# Tuning a minibinder against an insect decarboxylase

The target is 2-oxo-4-hydroxy-4-carboxy-5-ureidoimidazoline decarboxylase from Ditrysia: MSFLLTYTMSFLLNISQVNALSDERFEYVFRNVIELYPAAAIEVGKKRPFNNSTELCAAFDNYLEELSTAEKNKVFKFHPDLAGKISQMGELTPESTKEQNSAGLNQLNSEQKSLINHYNESYKEKFGFPFIVCARENKVASILEGLQIRLKNSSFQEYQTALNEVKKICRYRIYDIVDEN

The starting design is a 92-residue minibinder: QTKEELIEELEQVIKNFIKNMKSYLKQFEALTKEFVKTYKELEKKGGSKEGEKEMEEFLDKMEEKFVSVLDKVQDTYKLSFIDVSMLLRKLQ

The site follows the target's N-terminal stretch, rich in hydrophobic residues such as F3, Y7, F11 and L13. It continues past Q17 to a helical patch where charged E24 and R25 sit beside Y28 and V29. The binder meets it with its second helix, where all swaps fall unless noted.

Every structure and outcome here is a computer prediction of the interface, not a laboratory measurement. Each design is compared with the parent sequence, the best one so far.

## Design 1

Q: What do E63S, V67N, K78N and M86K do together?

A: They are predicted to weaken binding. In the parent sequence, E63 rests on target F3, V67 on Y7, K78 on F11 and L13, and M86 on E24 and Y28. Shorter or more polar side chains may cover these surfaces poorly, but there is no reliable pose to check. The parent sequence stays.

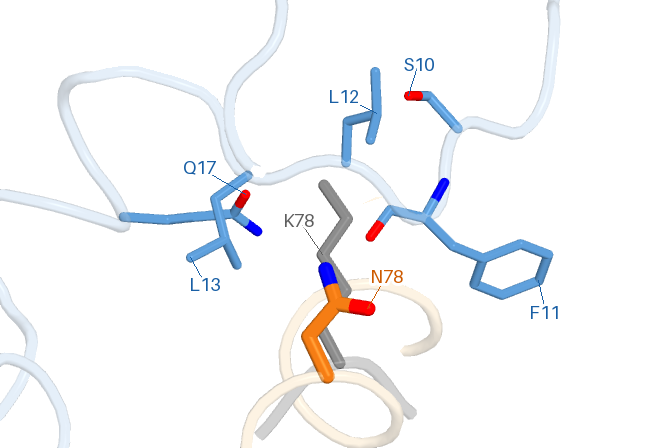
K78N, with the old side chain gray, the new one orange, and target residues including F11, L13 and Q17 blue. The close-ups each come from a single predicted structure, whose polar contacts are dashed; the description keeps to bonds found in a majority of the models.

## Design 2

Q: How do Q74E, K78N, I82T and R89Y fare?

A: The design underperforms badly in silico and is dropped, with no dependable pose. Binder Q74 had hydrogen-bonded to target Y7 and S10, and I82 lay against target R25 and V29. Threonine may offer that patch too little hydrocarbon, though any of the swaps could be responsible.

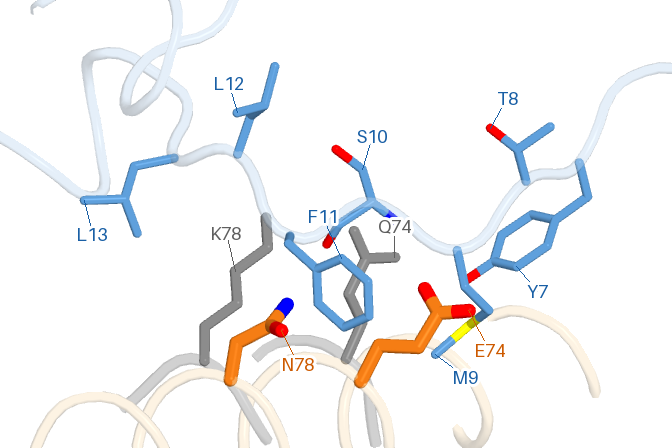
Q74E and K78N laid onto the earlier pose, near target Y7 through L13.

## Design 3

Q: What about K78V with K90R?

A: Predicted binding is about the same, so neither is kept. Valine still covers target F11 and L13 but loses lysine's hydrogen bonds to L12 and Q17, while arginine preserves the salt bridge to target E24. The pose shifts, and new packing between binder L79 and target R25 may offset the losses.

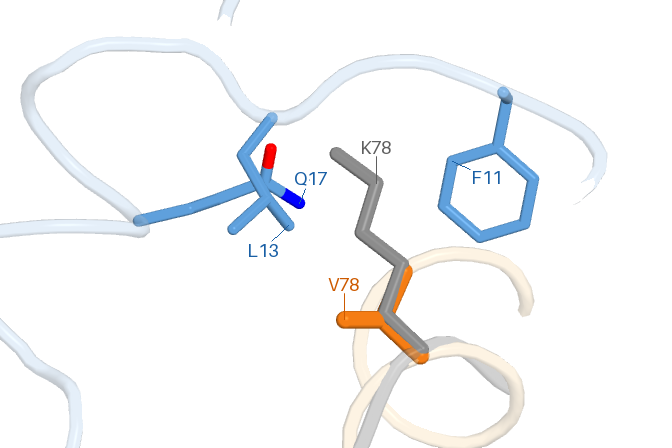
K78V near target F11, L13 and Q17, with the old binder laid onto the new pose.

## Design 4

Q: What happens with E63M and I82Y?

A: The pair is expected to hurt greatly and is discarded. E63 had hydrogen-bonded to the backbone of target F3, which methionine's side chain cannot do. Tyrosine may also crowd isoleucine's spot by target R25 and V29, but the binder's placement is too uncertain to tell.

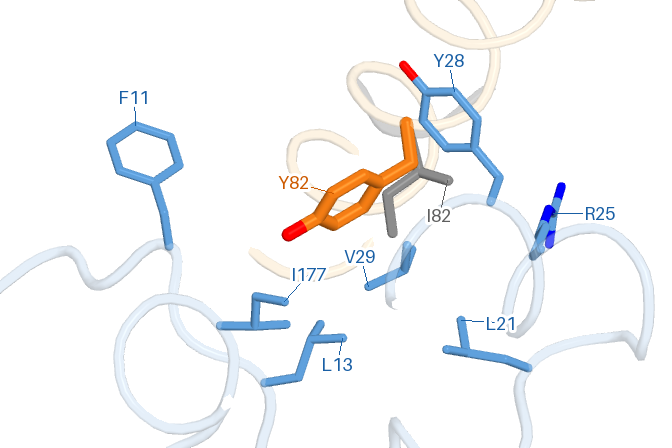
I82Y among target residues including L21, R25, Y28 and V29.

## Design 5

Q: What do L59D and D75N bring?

A: They are predicted to boost binding, and both enter the parent sequence. Position 59, previously without a steady partner, now grazes target F3, while N75 gives up a hydrogen bond to target Q17. These changes hardly explain the gain. It may arise elsewhere: binder F35, K78 and L79 pick up contacts with target M1, S10 and R25, respectively.

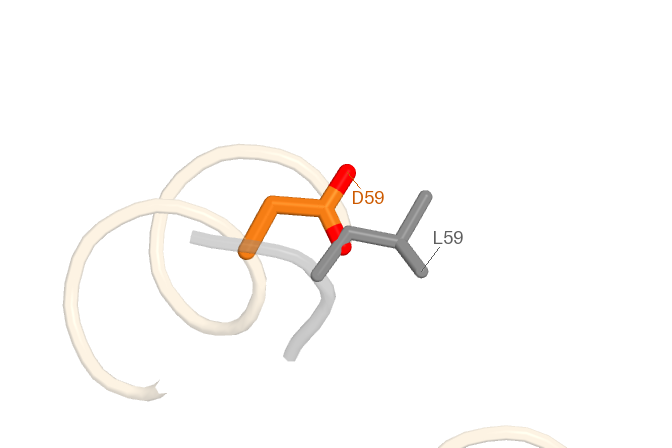
L59D, with no target residue close enough to draw.

## Design 6

Q: How do F66Y, I82V, S85D and M86L play out?

A: The set is computed to be strongly unfavorable and is left behind. Binder F66 had leaned on target F3 and L4, while the other three covered the patch around target Y28. Trimming I82 or bringing an acid near target E24 could be costly, though no trustworthy pose shows it.

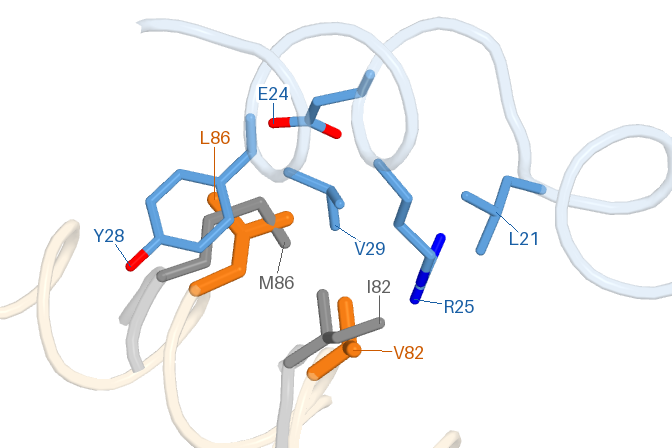
I82V and M86L beside target E24, R25, Y28 and V29.

## Design 7

Q: What is the effect of Y77L plus K78Q?

A: The design ties in silico, and the parent sequence stands. Leucine loses tyrosine's contact with target F11 and only brushes M9. Glutamine hydrogen-bonds to target Q17 and the backbone of F11 and L12, so a neutral polar side chain seems able to do much of lysine's job.

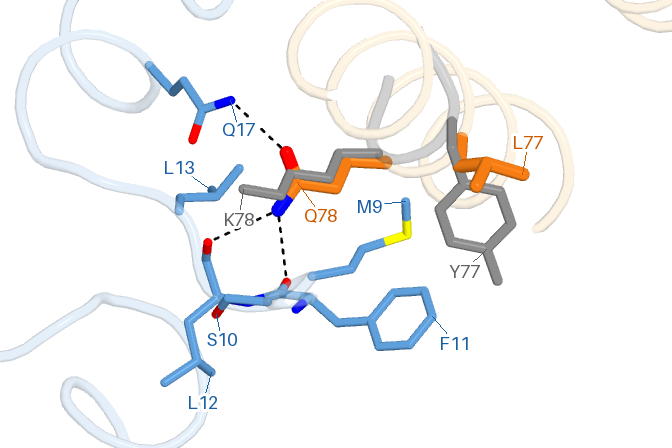
K78Q and Y77L near target M9, F11, L12 and Q17.

## Design 8

Q: What follows from F35L and K78R?

A: They are predicted to diminish binding and are not kept. On the binder's first helix, the smaller L35 no longer holds target M1. R78 keeps lysine's hydrogen bonds but packs against target L13 and Q17 instead of F11 and L13. Either lost hydrophobic contact could matter.

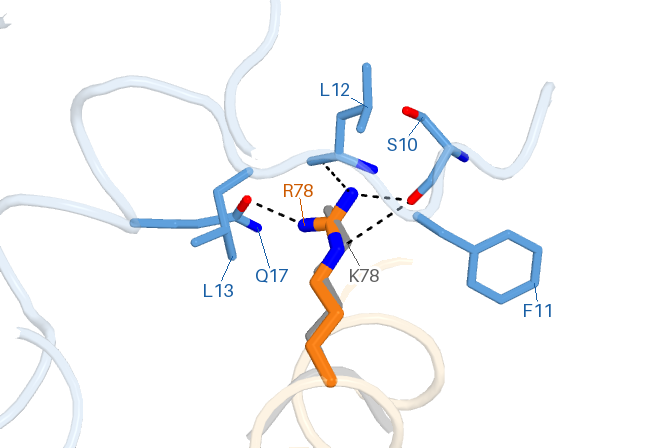
K78R beside target S10 through L13 and Q17.

## Design 9

Q: Where do F35M, E63P, L70A and V73L lead?

A: They are expected to hurt severely and are dropped. Binder F35, E63 and L70 had touched target M1, F3 and Y7, with V73 skimming M9. No convincing pose remains. Proline may disrupt the helix, and alanine offers target Y7 little surface, but neither is tested alone.

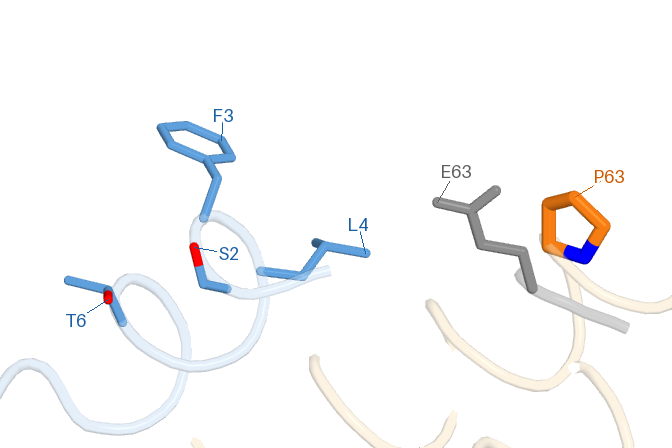
E63P near target S2, F3, L4 and T6.

## Design 10

Q: How does L70Y with N75Q compare?

A: It underperforms in silico, so the parent sequence holds. Y70 lies against target Y7 and M9, but the hydrogen bonds to Y7 from its own backbone and from binder Q74 disappear, perhaps displaced by the ring. Q75, like N75, only grazes target Q17.

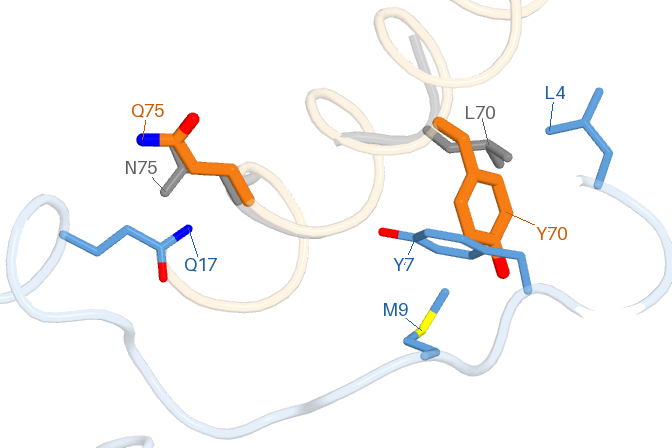
L70Y and N75Q with target L4, Y7, M9 and Q17.

## Design 11

Q: What do Q74D and F81K change?

A: They are predicted to strengthen binding, and both carry forward. D74 stays against target M9 and trades hydrogen bonds to Y7 and S10 for one to Q17, whose amide is a natural partner for a carboxylate. Position 81 has no lasting target contact either way, though lysine may suit solvent better. The credit cannot be divided.

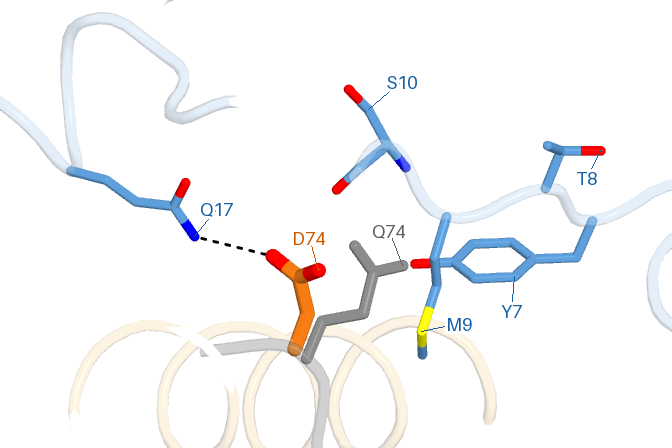
Q74D near target Y7, M9, S10 and Q17.

## Design 12

Q: What comes of L70N and D83Y?

A: The pair is computed to be highly unfavorable and is set aside, with no reliable pose. Asparagine replaces a hydrophobic partner of target Y7, and tyrosine removes the charge that paired with target R25. Either loss is a plausible cause.

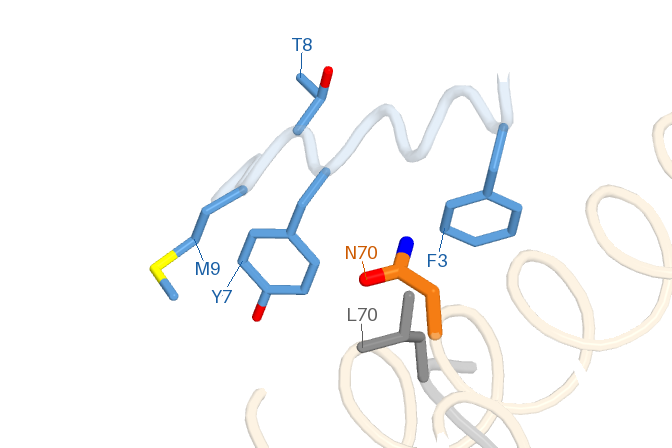
L70N beside target F3, Y7, T8 and M9.

## Design 13

Q: How about M62F and Y77W?

A: Predicted binding barely moves, and the parent sequence is retained. Tryptophan rests on target F11 as tyrosine did, suggesting either ring serves. Position 62 loses only a glancing touch with target F3.

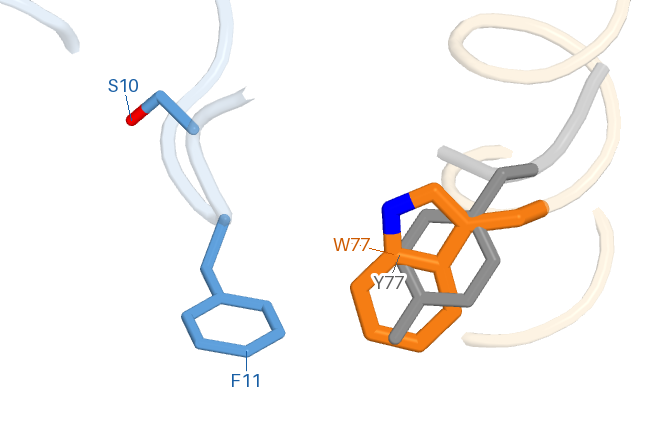
Y77W next to target S10 and F11.

## Design 14

Q: What do F66W and K90E do?

A: They are computed to be roughly neutral and are not adopted. W66 covers target F3 and L4 rather than M1 and F3. The charge reversal at 90 removes the salt bridge to target E24, so that bridge seems dispensable, unless tryptophan compensates.

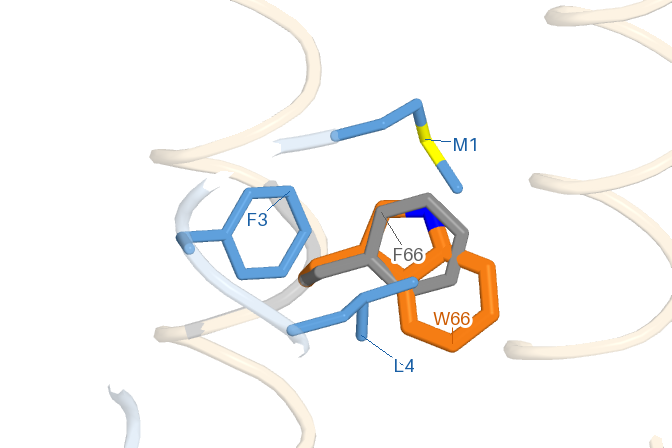
F66W with target M1, F3 and L4.

## Design 15

Q: And F66V with M86D?

A: This design is predicted to weaken binding sharply and is discarded. Without a dependable pose, the reasons are inferred: valine may be too small to cover target M1 and F3, and aspartate puts negative charge where methionine lay against target E24 and Y28.

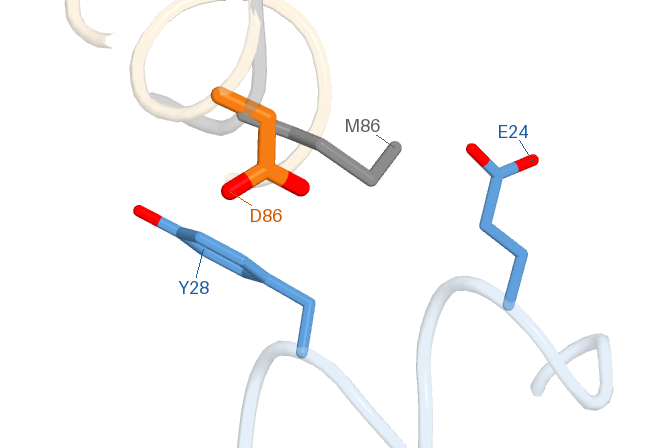
M86D laid onto the earlier pose, beside target E24 and Y28.

## Design 16

Q: What results from E63D, F66Y, L79I and R89Y?

A: The design outperforms in silico and becomes the parent sequence. D63 keeps target F3, adds M1, and hydrogen-bonds to the side chain and backbone of S2. Y89 stays on target Y28 while removing a positive charge near R31, probably easing repulsion. Y66 and I79 keep their predecessors' partners. No single swap can claim the gain.

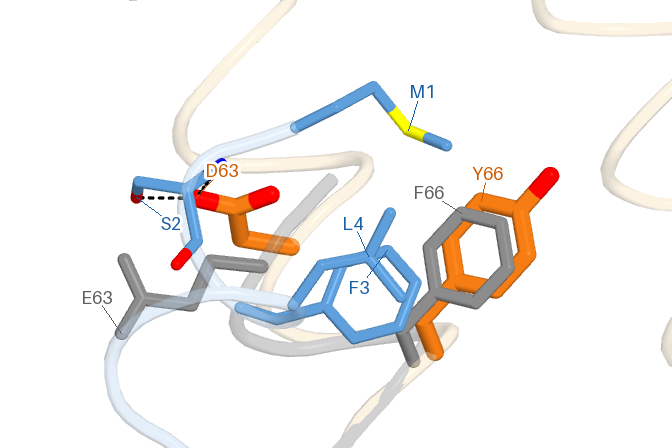
E63D and F66Y near target M1 through L4.

## Design 17

Q: How do Y66V, L70M, K78R and D83H perform?

A: They are predicted to diminish binding greatly, and none is kept. The binder adopts a different pose, with positions 66 and 70 leaving target M1, F3 and Y7. R78 now pairs with target E145, and H83 meets target E111 and L115 instead of R25. These contacts apparently cannot replace the original site.

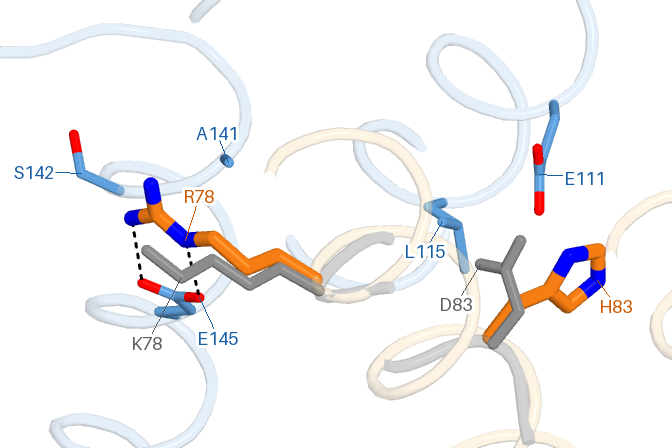
K78R and D83H near target E111, L115, A141 and E145, with the old binder laid onto the new pose.

## Design 18

Q: What happens with L70I and K78R?

A: The design underperforms by a wide margin in silico and is dropped. I70 still touches target F3 and Y7 but loses the backbone hydrogen bond to Y7. R78 bonds along the target's loop backbone yet lets go of L13 and Q17. Binder V67 and Y77 also lose their packing, suggesting that even conservative swaps can disturb the fit.

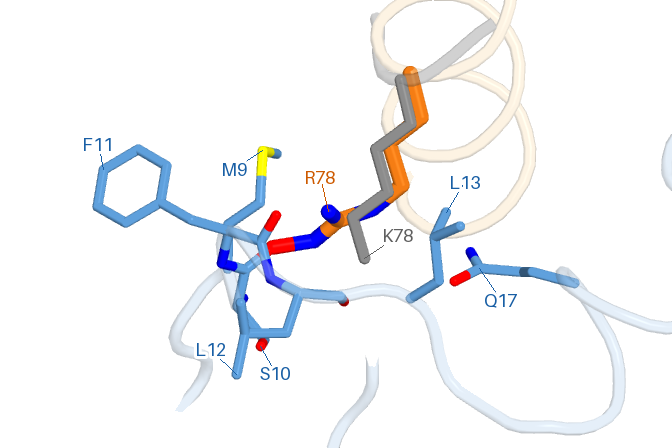
K78R near target M9 through L13 and Q17.

## What this target wants

The best design overall is design 16: QTKEELIEELEQVIKNFIKNMKSYLKQFEALTKEFVKTYKELEKKGGSKEGEKEMEEFDDKMDEKYVSVLDKVDNTYKISKIDVSMLLYKLQ

It carries L59D, E63D, F66Y, Q74D, D75N, L79I, F81K and R89Y. It far outperforms the start in silico, and its interface is predicted with confidence.

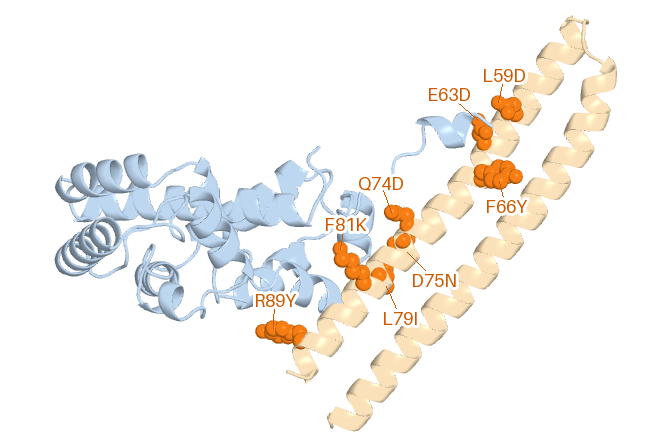
The final complex, with the target pale blue, the binder pale orange, and side chains that differ from the start as orange spheres.

Swaps always came in groups, so preferences at single positions are inferred. The predictions favor a helix that covers the target's hydrophobic N-terminal stretch, with aromatics at binder positions 35 and 66 for target M1 and F3, and leucine at 70 for Y7. Lysine at 78 combines packing on target F11 and L13 with backbone hydrogen bonds, although valine and glutamine appear tolerated. Aspartates at 59, 63 and 74 hydrogen-bond to target M1, S2 and Q17.

At the helical patch, the predictions favor binder I82 and M86 for packing, D83 opposite target R25, and an uncharged ring at 89 against target Y28. Binder positions 77 and 90 look more forgiving.

Every design that replaces binder L70, I82, D83 or M86 underperforms in silico, as does every one with arginine or asparagine at 78. The predictions favor avoiding those changes, along with valine at 66 and proline within the binding helix.